The target was an Antitoxin SocA-like Panacea domain-containing protein from bacteria.

Target sequence: MKLHKIVYYCQAWSLVWDEKSLFDEEIEAWANGPVVRRLFSYHKGQYSISNISLGNPDALNEKQKETIDSVINYYGDKSAQWLIELTHLEDPWKNVRIGMEPTERGNRIITNESMAEYYSSL

Starting minibinder sequence: QSIFEKILSMSKKEAEEAYKEYSKAVGKKGKGNPNASSEEKFEAILIWAIILLRAQGNTAEELLFNQ

A model of the two together, with the target as the first chain:
């Protein structure tokens, strides 16, 4: 699912550009790249746009919105497979997968610290 | 119909219009809410990202499914 990879990169670049996490949900290193488990709960939920707008129109500040925009402008036209392959080449995913077969199921956590370290060095 | 299903079903043009309207509403104060829950923040991230991805021409299938 391409959305997982996009949201992963939103967190990665928030840690680098804004020096702050964008969200608190954990990121897991699955065989097909980083996964934000919380995303699966939205396949079950029923929400209206009015409820979300009424709930918190200010949940994101201007800098966080700019970070999301920048990430999507860069990654948003890439295929899901392209994004998966990119994450497989990068230390945050690779390092938590050491000793695992390429197709082996796993849910080890990719830490914000490892993401900040790697993506700040690019 | 959930908001995510609605956003995922929009045409590209509808998503472009929704992005402009939502960005005005969400960015109106500019400060962010320090008391917003983790859940509120995560939902806002998803709405913002999905609307923009749809506005760029990404399909619901591309965002939600691996082929």
């Amino acid at each position: 699912m391409k959305l997982h990879k996009i949201v992963y990169y939103c967190q990665a670049w928030s840690l680098v550009w804004d020096e702050k996490s964008l969200f608190d949900e954990e990121i897991e290193a699955w065989a097909n790249g980083p996964v934000v488990r919380r995303l699966f709960s939205y396949h079950k939920g029923q929400y209206s746009i009015s409820n979300i707008s009424l709930g918190n129109p200010d949940a994101l500040n201007e800098k966080q919105k700019e970070t999301i925009d920048s990430v999507i402008n860069y990654y948003g036209d890439k295929s899901a497979q392209w994004l998966i392959e990119l994450t497989h080449l990068e230390d945050p995913w690779k390092n938590v997968r050491i000793g695992m077969e390429p197709t082996e199921r796993g849910n080890r956590i990719i830490t914000n610290e490892s993401m900040a370290e790697y993506y700040s060095s690019l | 119909q959930s908001i995510f299903e609605k956003i995922l079903s929009m045409s590209k043009k509808e998503a472009e219009e929704a992005y402009k309207e939502y960005s005005k509403a969400v960015g109106k104060k500019g400060k962010g809410n320090p008391n917003a829950s983790s859940e509120e923040k995560f939902e806002a991230i998803l709405i913002w990202a999905i609307i923009l991805l749809r506005a760029q021409g990404n399909t619901a299938e591309e965002l939600l499914f691996n082929q």

All structures and outcomes described here were computed, and none was verified by experiment.

## Trial 1

Val26Ile/Trp48Phe altered two helices of the starting binder. Val26, in helix 2, had rested against target Pro57 and Lys65. Trp48, in helix 3, had covered target Lys65, Ile68 and Asp69, hydrogen bonding to the last. The pair produced much tighter predicted binding, and this design became the template. Ile26 additionally reached target Leu60 and Asn61, while Phe48 kept the packing without the hydrogen bond. Fuller nonpolar coverage probably helped, although neither replacement was tested alone.

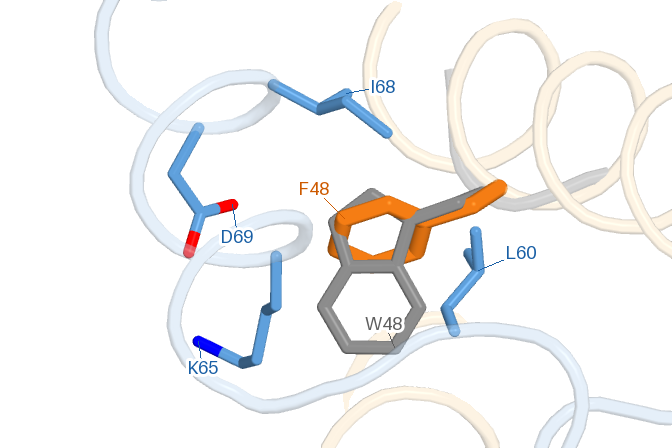
Trp48Phe beside target Leu60, Lys65, Ile68 and Asp69, with the old side chain gray, the new one orange and target residues blue. In every panel, a dashed line is a polar contact in that particular model; only those that persist from model to model count as bonds in the text.

## Trial 2

In Gly30Ala/Ser38Asp, the binder's loop glycine had shared a backbone hydrogen bond with target Glu62, and the helix 3 serine had grazed target Asp24 and Glu25. The modelled interface was plausibly as stable as before, and the template was kept. Ala30 made no persistent contact, and Asp38 placed a negative charge near target Asp24. Both apparent drawbacks were tolerated, suggesting that these positions contributed little.

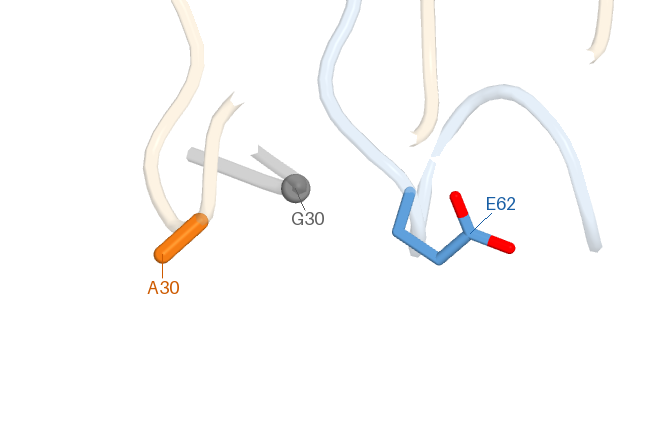
Gly30Ala shown with target Glu62.

## Trial 3

Tyr22Glu/Gln56Ala removed a helix 2 ring that had lain on target Leu54 and Pro57 and hydrogen bonded to the Leu54 backbone, along with a helix 3 amide bonded to target Asn73. In predicted binding, the variant was far inferior to the template and was discarded. Glu22 only skimmed target Leu54, Gly55 and Pro57, and Ala56 lost contact. A carboxylate probably covered this nonpolar patch poorly, though the missing glutamine may also have mattered.

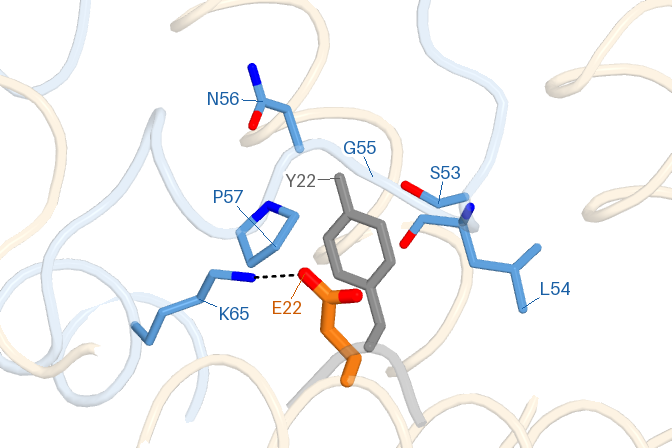
Tyr22Glu beside target Ser53 through Pro57 and Lys65.

## Trial 4

Gly32Asp/Phe48Gln changed a binder loop residue that had brushed target Asp58, Leu60 and Asn61, and the ring covering target Lys65, Ile68 and Asp69. Relative to the template, which was retained, the computed association was essentially unchanged. Asp32 formed a salt bridge with target Lys20 and a hydrogen bond to Asn61, while Gln48 touched Ile68 and bonded to Asp69. These gains may have offset reduced packing and the loss of hydrogen bonds from binder Tyr22, Gly30 and Asn33 to the target backbone.

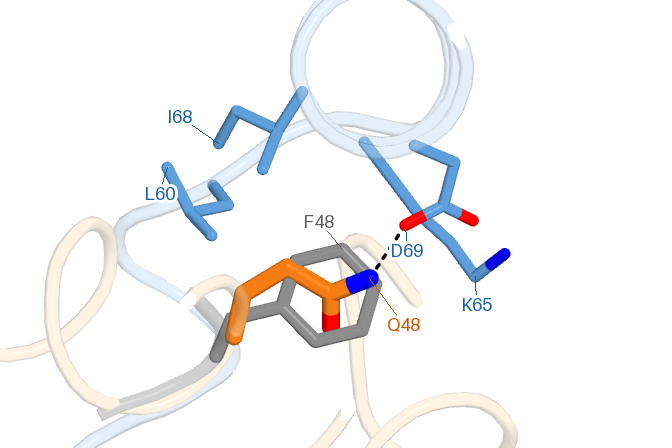
Phe48Gln beside target Leu60, Lys65, Ile68 and Asp69.

## Trial 5

Glu39Arg/Phe48Tyr, both in helix 3, reversed a charge that had paired with target Arg38 and added a hydroxyl to the ring over target Lys65, Ile68 and Asp69. Predicted binding was about the same, so the template stayed. Arg39 merely grazed target Tyr42. Tyr48 preserved the packing and hydrogen bonded to target Asp69, but binder Tyr19 lost its bond to that residue. One donor apparently substituted for another, and the salt bridge seemed dispensable.

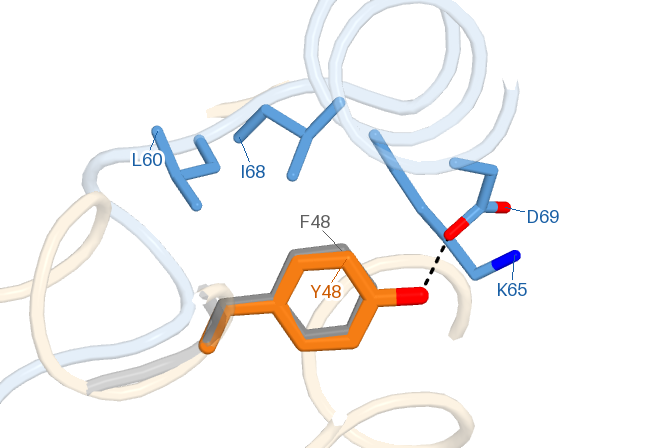
Phe48Tyr beside target Leu60, Lys65, Ile68 and Asp69.

## Trial 6

Before Ile3Ala/Asn58Ile, binder Ile3 in helix 1 had leaned on target Leu54, and loop residue Asn58 had hydrogen bonded to target Lys2 and the Gly76 backbone. The interface was modelled as similarly stable, and neither replacement was adopted. Ala3 still reached Leu54, whereas Ile58 only brushed target Lys2, Gly76 and Asp77. The lost bonds may have been worth little, since water competes for exposed polar groups.

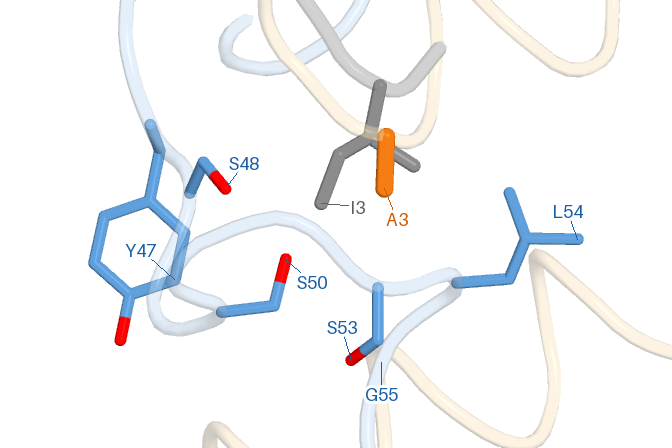
Ile3Ala beside target Tyr47, Ser48, Ser50, Ser53, Leu54 and Gly55.

## Trial 7

Phe42Met/Glu62Lys replaced a helix 3 ring nestled among target Phe23, Glu25, Val36, Arg38, Leu39 and Tyr42, and a helix 4 acid marginally touching target Lys2. Computed binding was on par with the template, which remained in use. Met42 retained target Phe23, Glu25 and Tyr42, and Lys62 stayed marginal. A flexible hydrophobic side chain evidently could fill enough of this site.

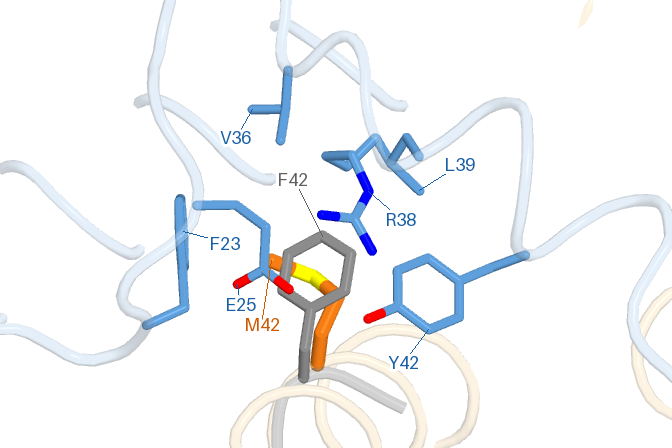
Phe42Met among target Phe23, Glu25, Val36, Arg38, Leu39 and Tyr42.

## Trial 8

Gln1Gly/Ile50Val shortened the binder's first residue, which had grazed target Ile49, and a helix 3 residue lying against target Leu3. The pair did not appreciably alter the predicted association and was set aside. Gly1 had no lasting contact, while Val50 still met Leu3, so the smaller branched side chain presumably sufficed.

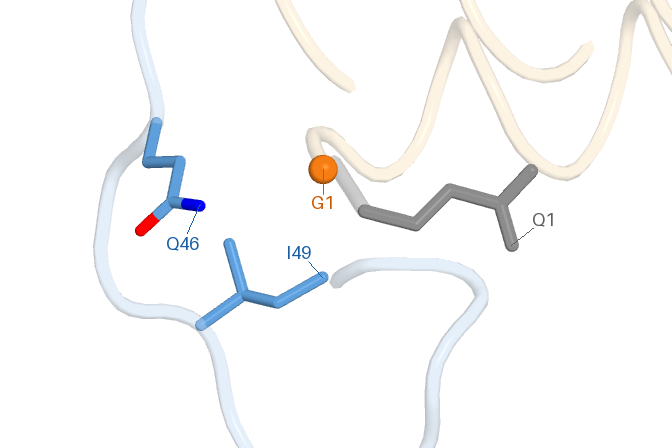
Gln1Gly near target Gln46 and Ile49.

## Trial 9

Lys31Glu/Lys41Ser removed two binder lysines. Lys31, in a loop, had lightly touched target Asn61, and Lys41, in helix 3, had skirted target Ser21, Leu22, Ala59, Leu60 and Gln64. The result was comparable predicted binding, leaving the template in place. Glu31 remained loosely near Asn61, Ser41 near Ala59 and Leu60, and binder Gly30 lost its backbone bond. Neither positive charge appeared necessary.

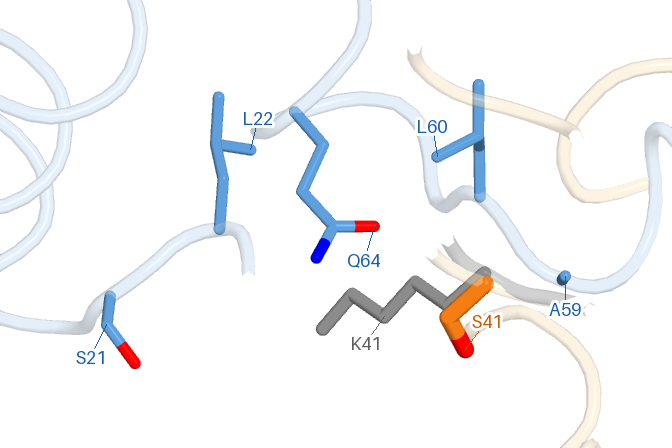
Lys41Ser near target Ser21, Leu22, Ala59, Leu60 and Gln64.

## Trial 10

Tyr19Arg/Lys41Gln exchanged the helix 2 tyrosine bonded to target Asp69 and the same loosely engaged lysine. The modelled interface was plausibly no more or less stable, and the template was kept. Arg19 found no consistent partner, despite a charge complementary to Asp69. Gln41 hydrogen bonded to the target Leu22 backbone, and binder Phe48, Leu52 and Leu53 gained packing, which may have compensated.

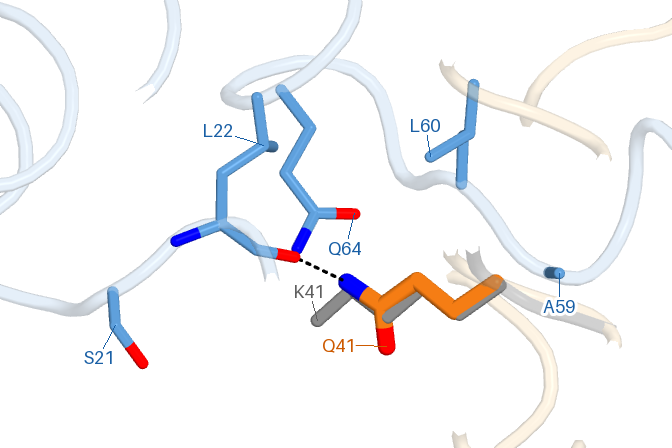
Lys41Gln near target Ser21, Leu22, Ala59, Leu60 and Gln64.

## Trial 11

Ile3Val/Phe42Tyr modified the binder's contact with target Leu54 and its ring in the site around target Phe23 and Tyr42. The variant matched the template in predicted binding and was not carried forward. Val3 shifted to target Ile49, and the new tyrosine kept its predecessor's partners except target Leu39. Both replacements were conservative, which probably explained the tolerance.

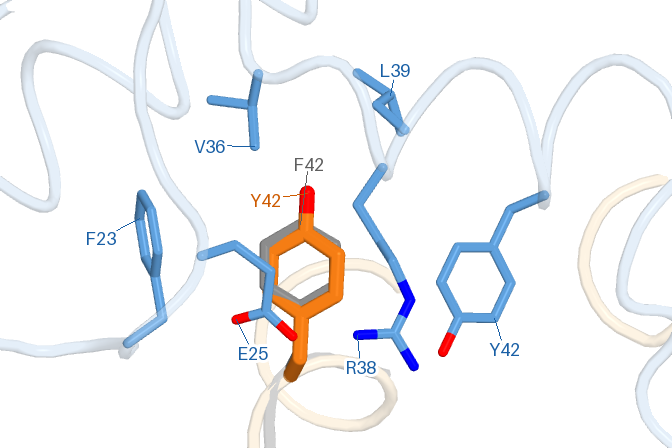
Phe42Tyr among target Phe23, Glu25, Val36, Arg38, Leu39 and Tyr42.

## Trial 12

Ile47Val/Leu52His lay in helix 3, where Ile47 had contacted target Leu54 and Leu52 had rested on target Asp69 and Ile72. The pair strengthened the predicted association, and this design became the template. Val47 drew back from Leu54, while His52 maintained the packing and added hydrogen bonds to target Asp69 and Asn73. A polar ring plausibly suited this mixed surface better than leucine, although its effect was not isolated. Binder Tyr22 lost its bond to the target Leu54 backbone, suggesting that this bond was expendable.

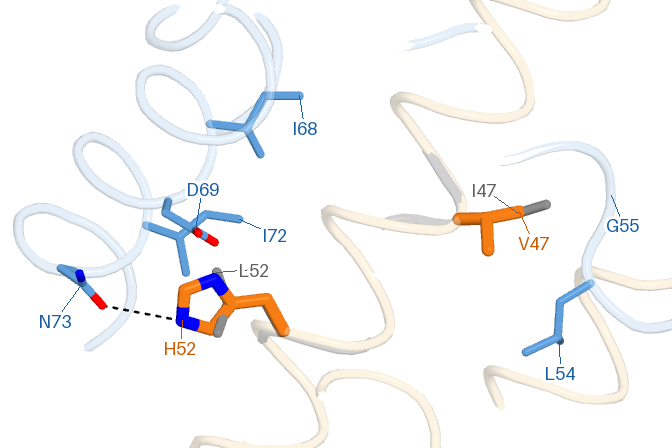
Leu52His and Ile47Val with target Leu54, Gly55, Ile68, Asp69, Ile72 and Asn73.

## Trial 13

Ala49Leu/Leu53Trp enlarged two helix 3 residues. Ala49 had only just reached target Ile68 and Ile72, and Leu53 had sat against target Ile6 and Ile72. Predicted binding was weaker, and the template was retained. Leu49 engaged target Leu3, Ile6, Ile68 and Ile72, but Trp53 lay toward target Lys2 and Gly76. Binder His52, Gln56 and Asn58 lost hydrogen bonds to target Asn73, Ile72 and Lys2, respectively. The added bulk may have disturbed an already snug fit.

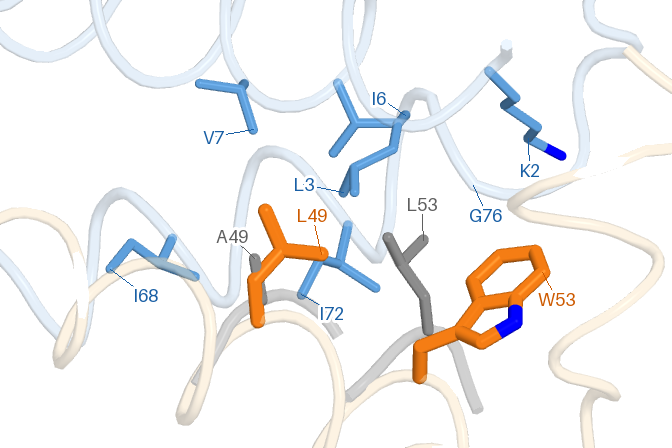
Ala49Leu and Leu53Trp with target Lys2, Leu3, Ile6, Val7, Ile68, Ile72 and Gly76.

## Trial 14

Glu5Asp/Asn58Ile combined a helix 1 position lacking regular target contact with the loop asparagine bonded to target Lys2 and Gly76. Computed stability was about that of the template, which was kept. Asp5 remained unengaged, Ile58 made only glancing contacts, and binder Gln56 switched its hydrogen bond from the target Ile72 backbone to Asn73. As in trial 6, the asparagine's bonds seemed dispensable.

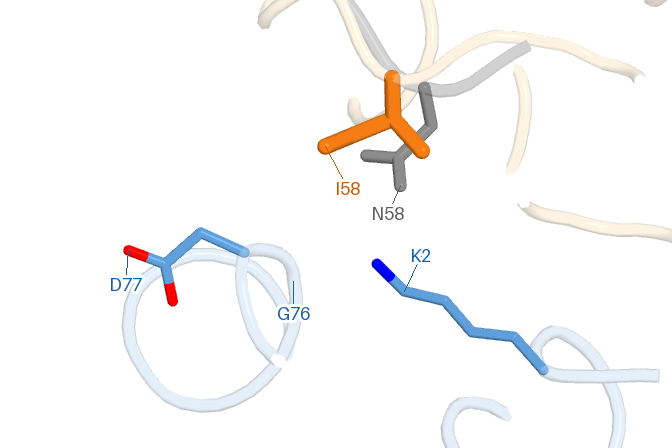
Asn58Ile near target Lys2, Gly76 and Asp77.

## Trial 15

Leu53Trp/Glu62Ile changed the binder leucine against target Ile6 and Ile72 and the helix 4 glutamate bordering target Lys2. The variant was inferior to the template in predicted binding and was dropped. Trp53 left Ile6, touched Ile72 and Gly76, and bonded to the Gly76 backbone, while Ile62 grazed target Lys2 and Leu3. Binder Asn58 lost its hydrogen bonds, but that had been tolerated before. Tryptophan, shared with trial 13, was the likelier cause, perhaps through its size, though it was never tested alone.

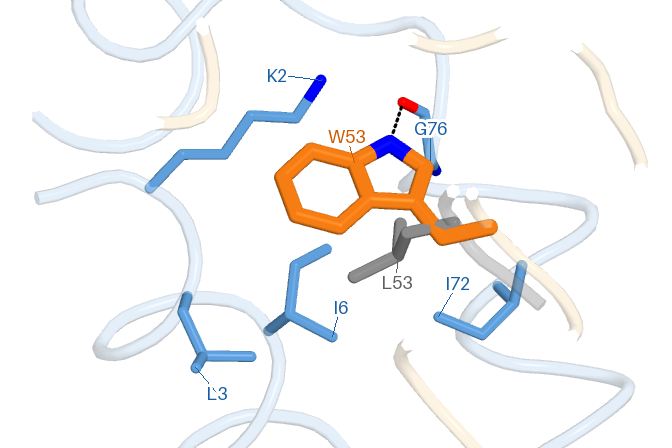
Leu53Trp beside target Lys2, Leu3, Ile6, Ile72 and Gly76.

## Trial 16

Glu40Ser/Glu43Asp shortened two helix 3 glutamates. Glu40 had loosely contacted target Ile49, Asn56 and Ala59, and Glu43 target Tyr42, Gly55 and Asn56. The pair weakened the predicted association and was not adopted. Ser40 only brushed Ala59, yet Asp43 gained a salt bridge with target Arg38 and a hydrogen bond to Tyr42. These contacts did not explain the decline. Possible causes were binder Tyr22 slipping off target Leu54 and the lower helix propensity of serine and aspartate.

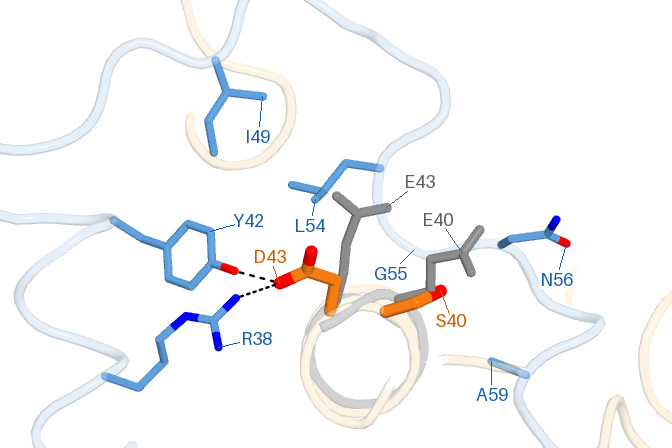
Glu43Asp and Glu40Ser with target Arg38, Tyr42, Ile49, Leu54, Gly55, Asn56 and Ala59.

## Final design

The best design was the template from trial 12, carrying Val26Ile/Ile47Val/Trp48Phe/Leu52His. Its interface was confidently modelled, and its predicted binding far exceeded that of the starting binder.

Final sequence: QSIFEKILSMSKKEAEEAYKEYSKAIGKKGKGNPNASSEEKFEAILVFAIIHLRAQGNTAEELLFNQ

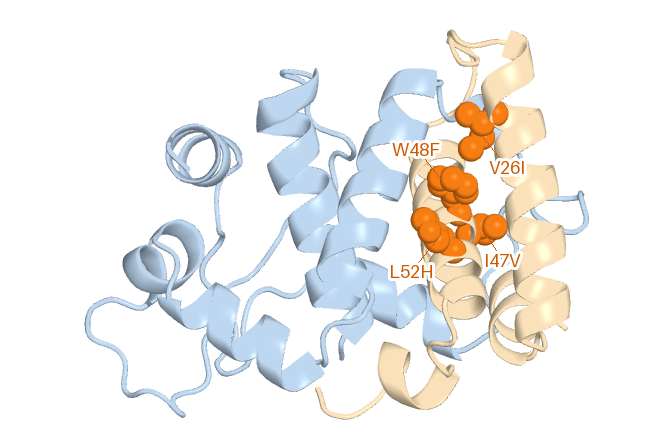
The whole final complex, with the target pale blue, the binder pale orange and side chains differing from the start as orange spheres.

The predictions favored a largely hydrophobic helix 3 supported by helix 2. Binder Phe42, Ile45, Leu46, Ile50 and Leu53 covered a target surface including Leu3, Ile6, Phe23, Leu39, Tyr42, Ile68 and Ile72. Position 42 accepted methionine or tyrosine, and position 50 valine. In helix 2, the favored residues were Tyr22 over target Leu54 and Pro57, and Ile26 reaching Leu60. Near target Asp69, the preferred design combined Phe48, for which tyrosine or glutamine was also tolerated, with His52, which both packed and hydrogen bonded.

The predictions disfavored replacing Tyr22 and Gln56 with glutamate and alanine, introducing tryptophan at position 53, and shortening Glu40 and Glu43 together, although all of this evidence came from paired replacements. Changes at binder positions 3, 31, 39, 41 and 58 made little difference, and extra polar contacts did not in themselves ensure tighter predicted binding.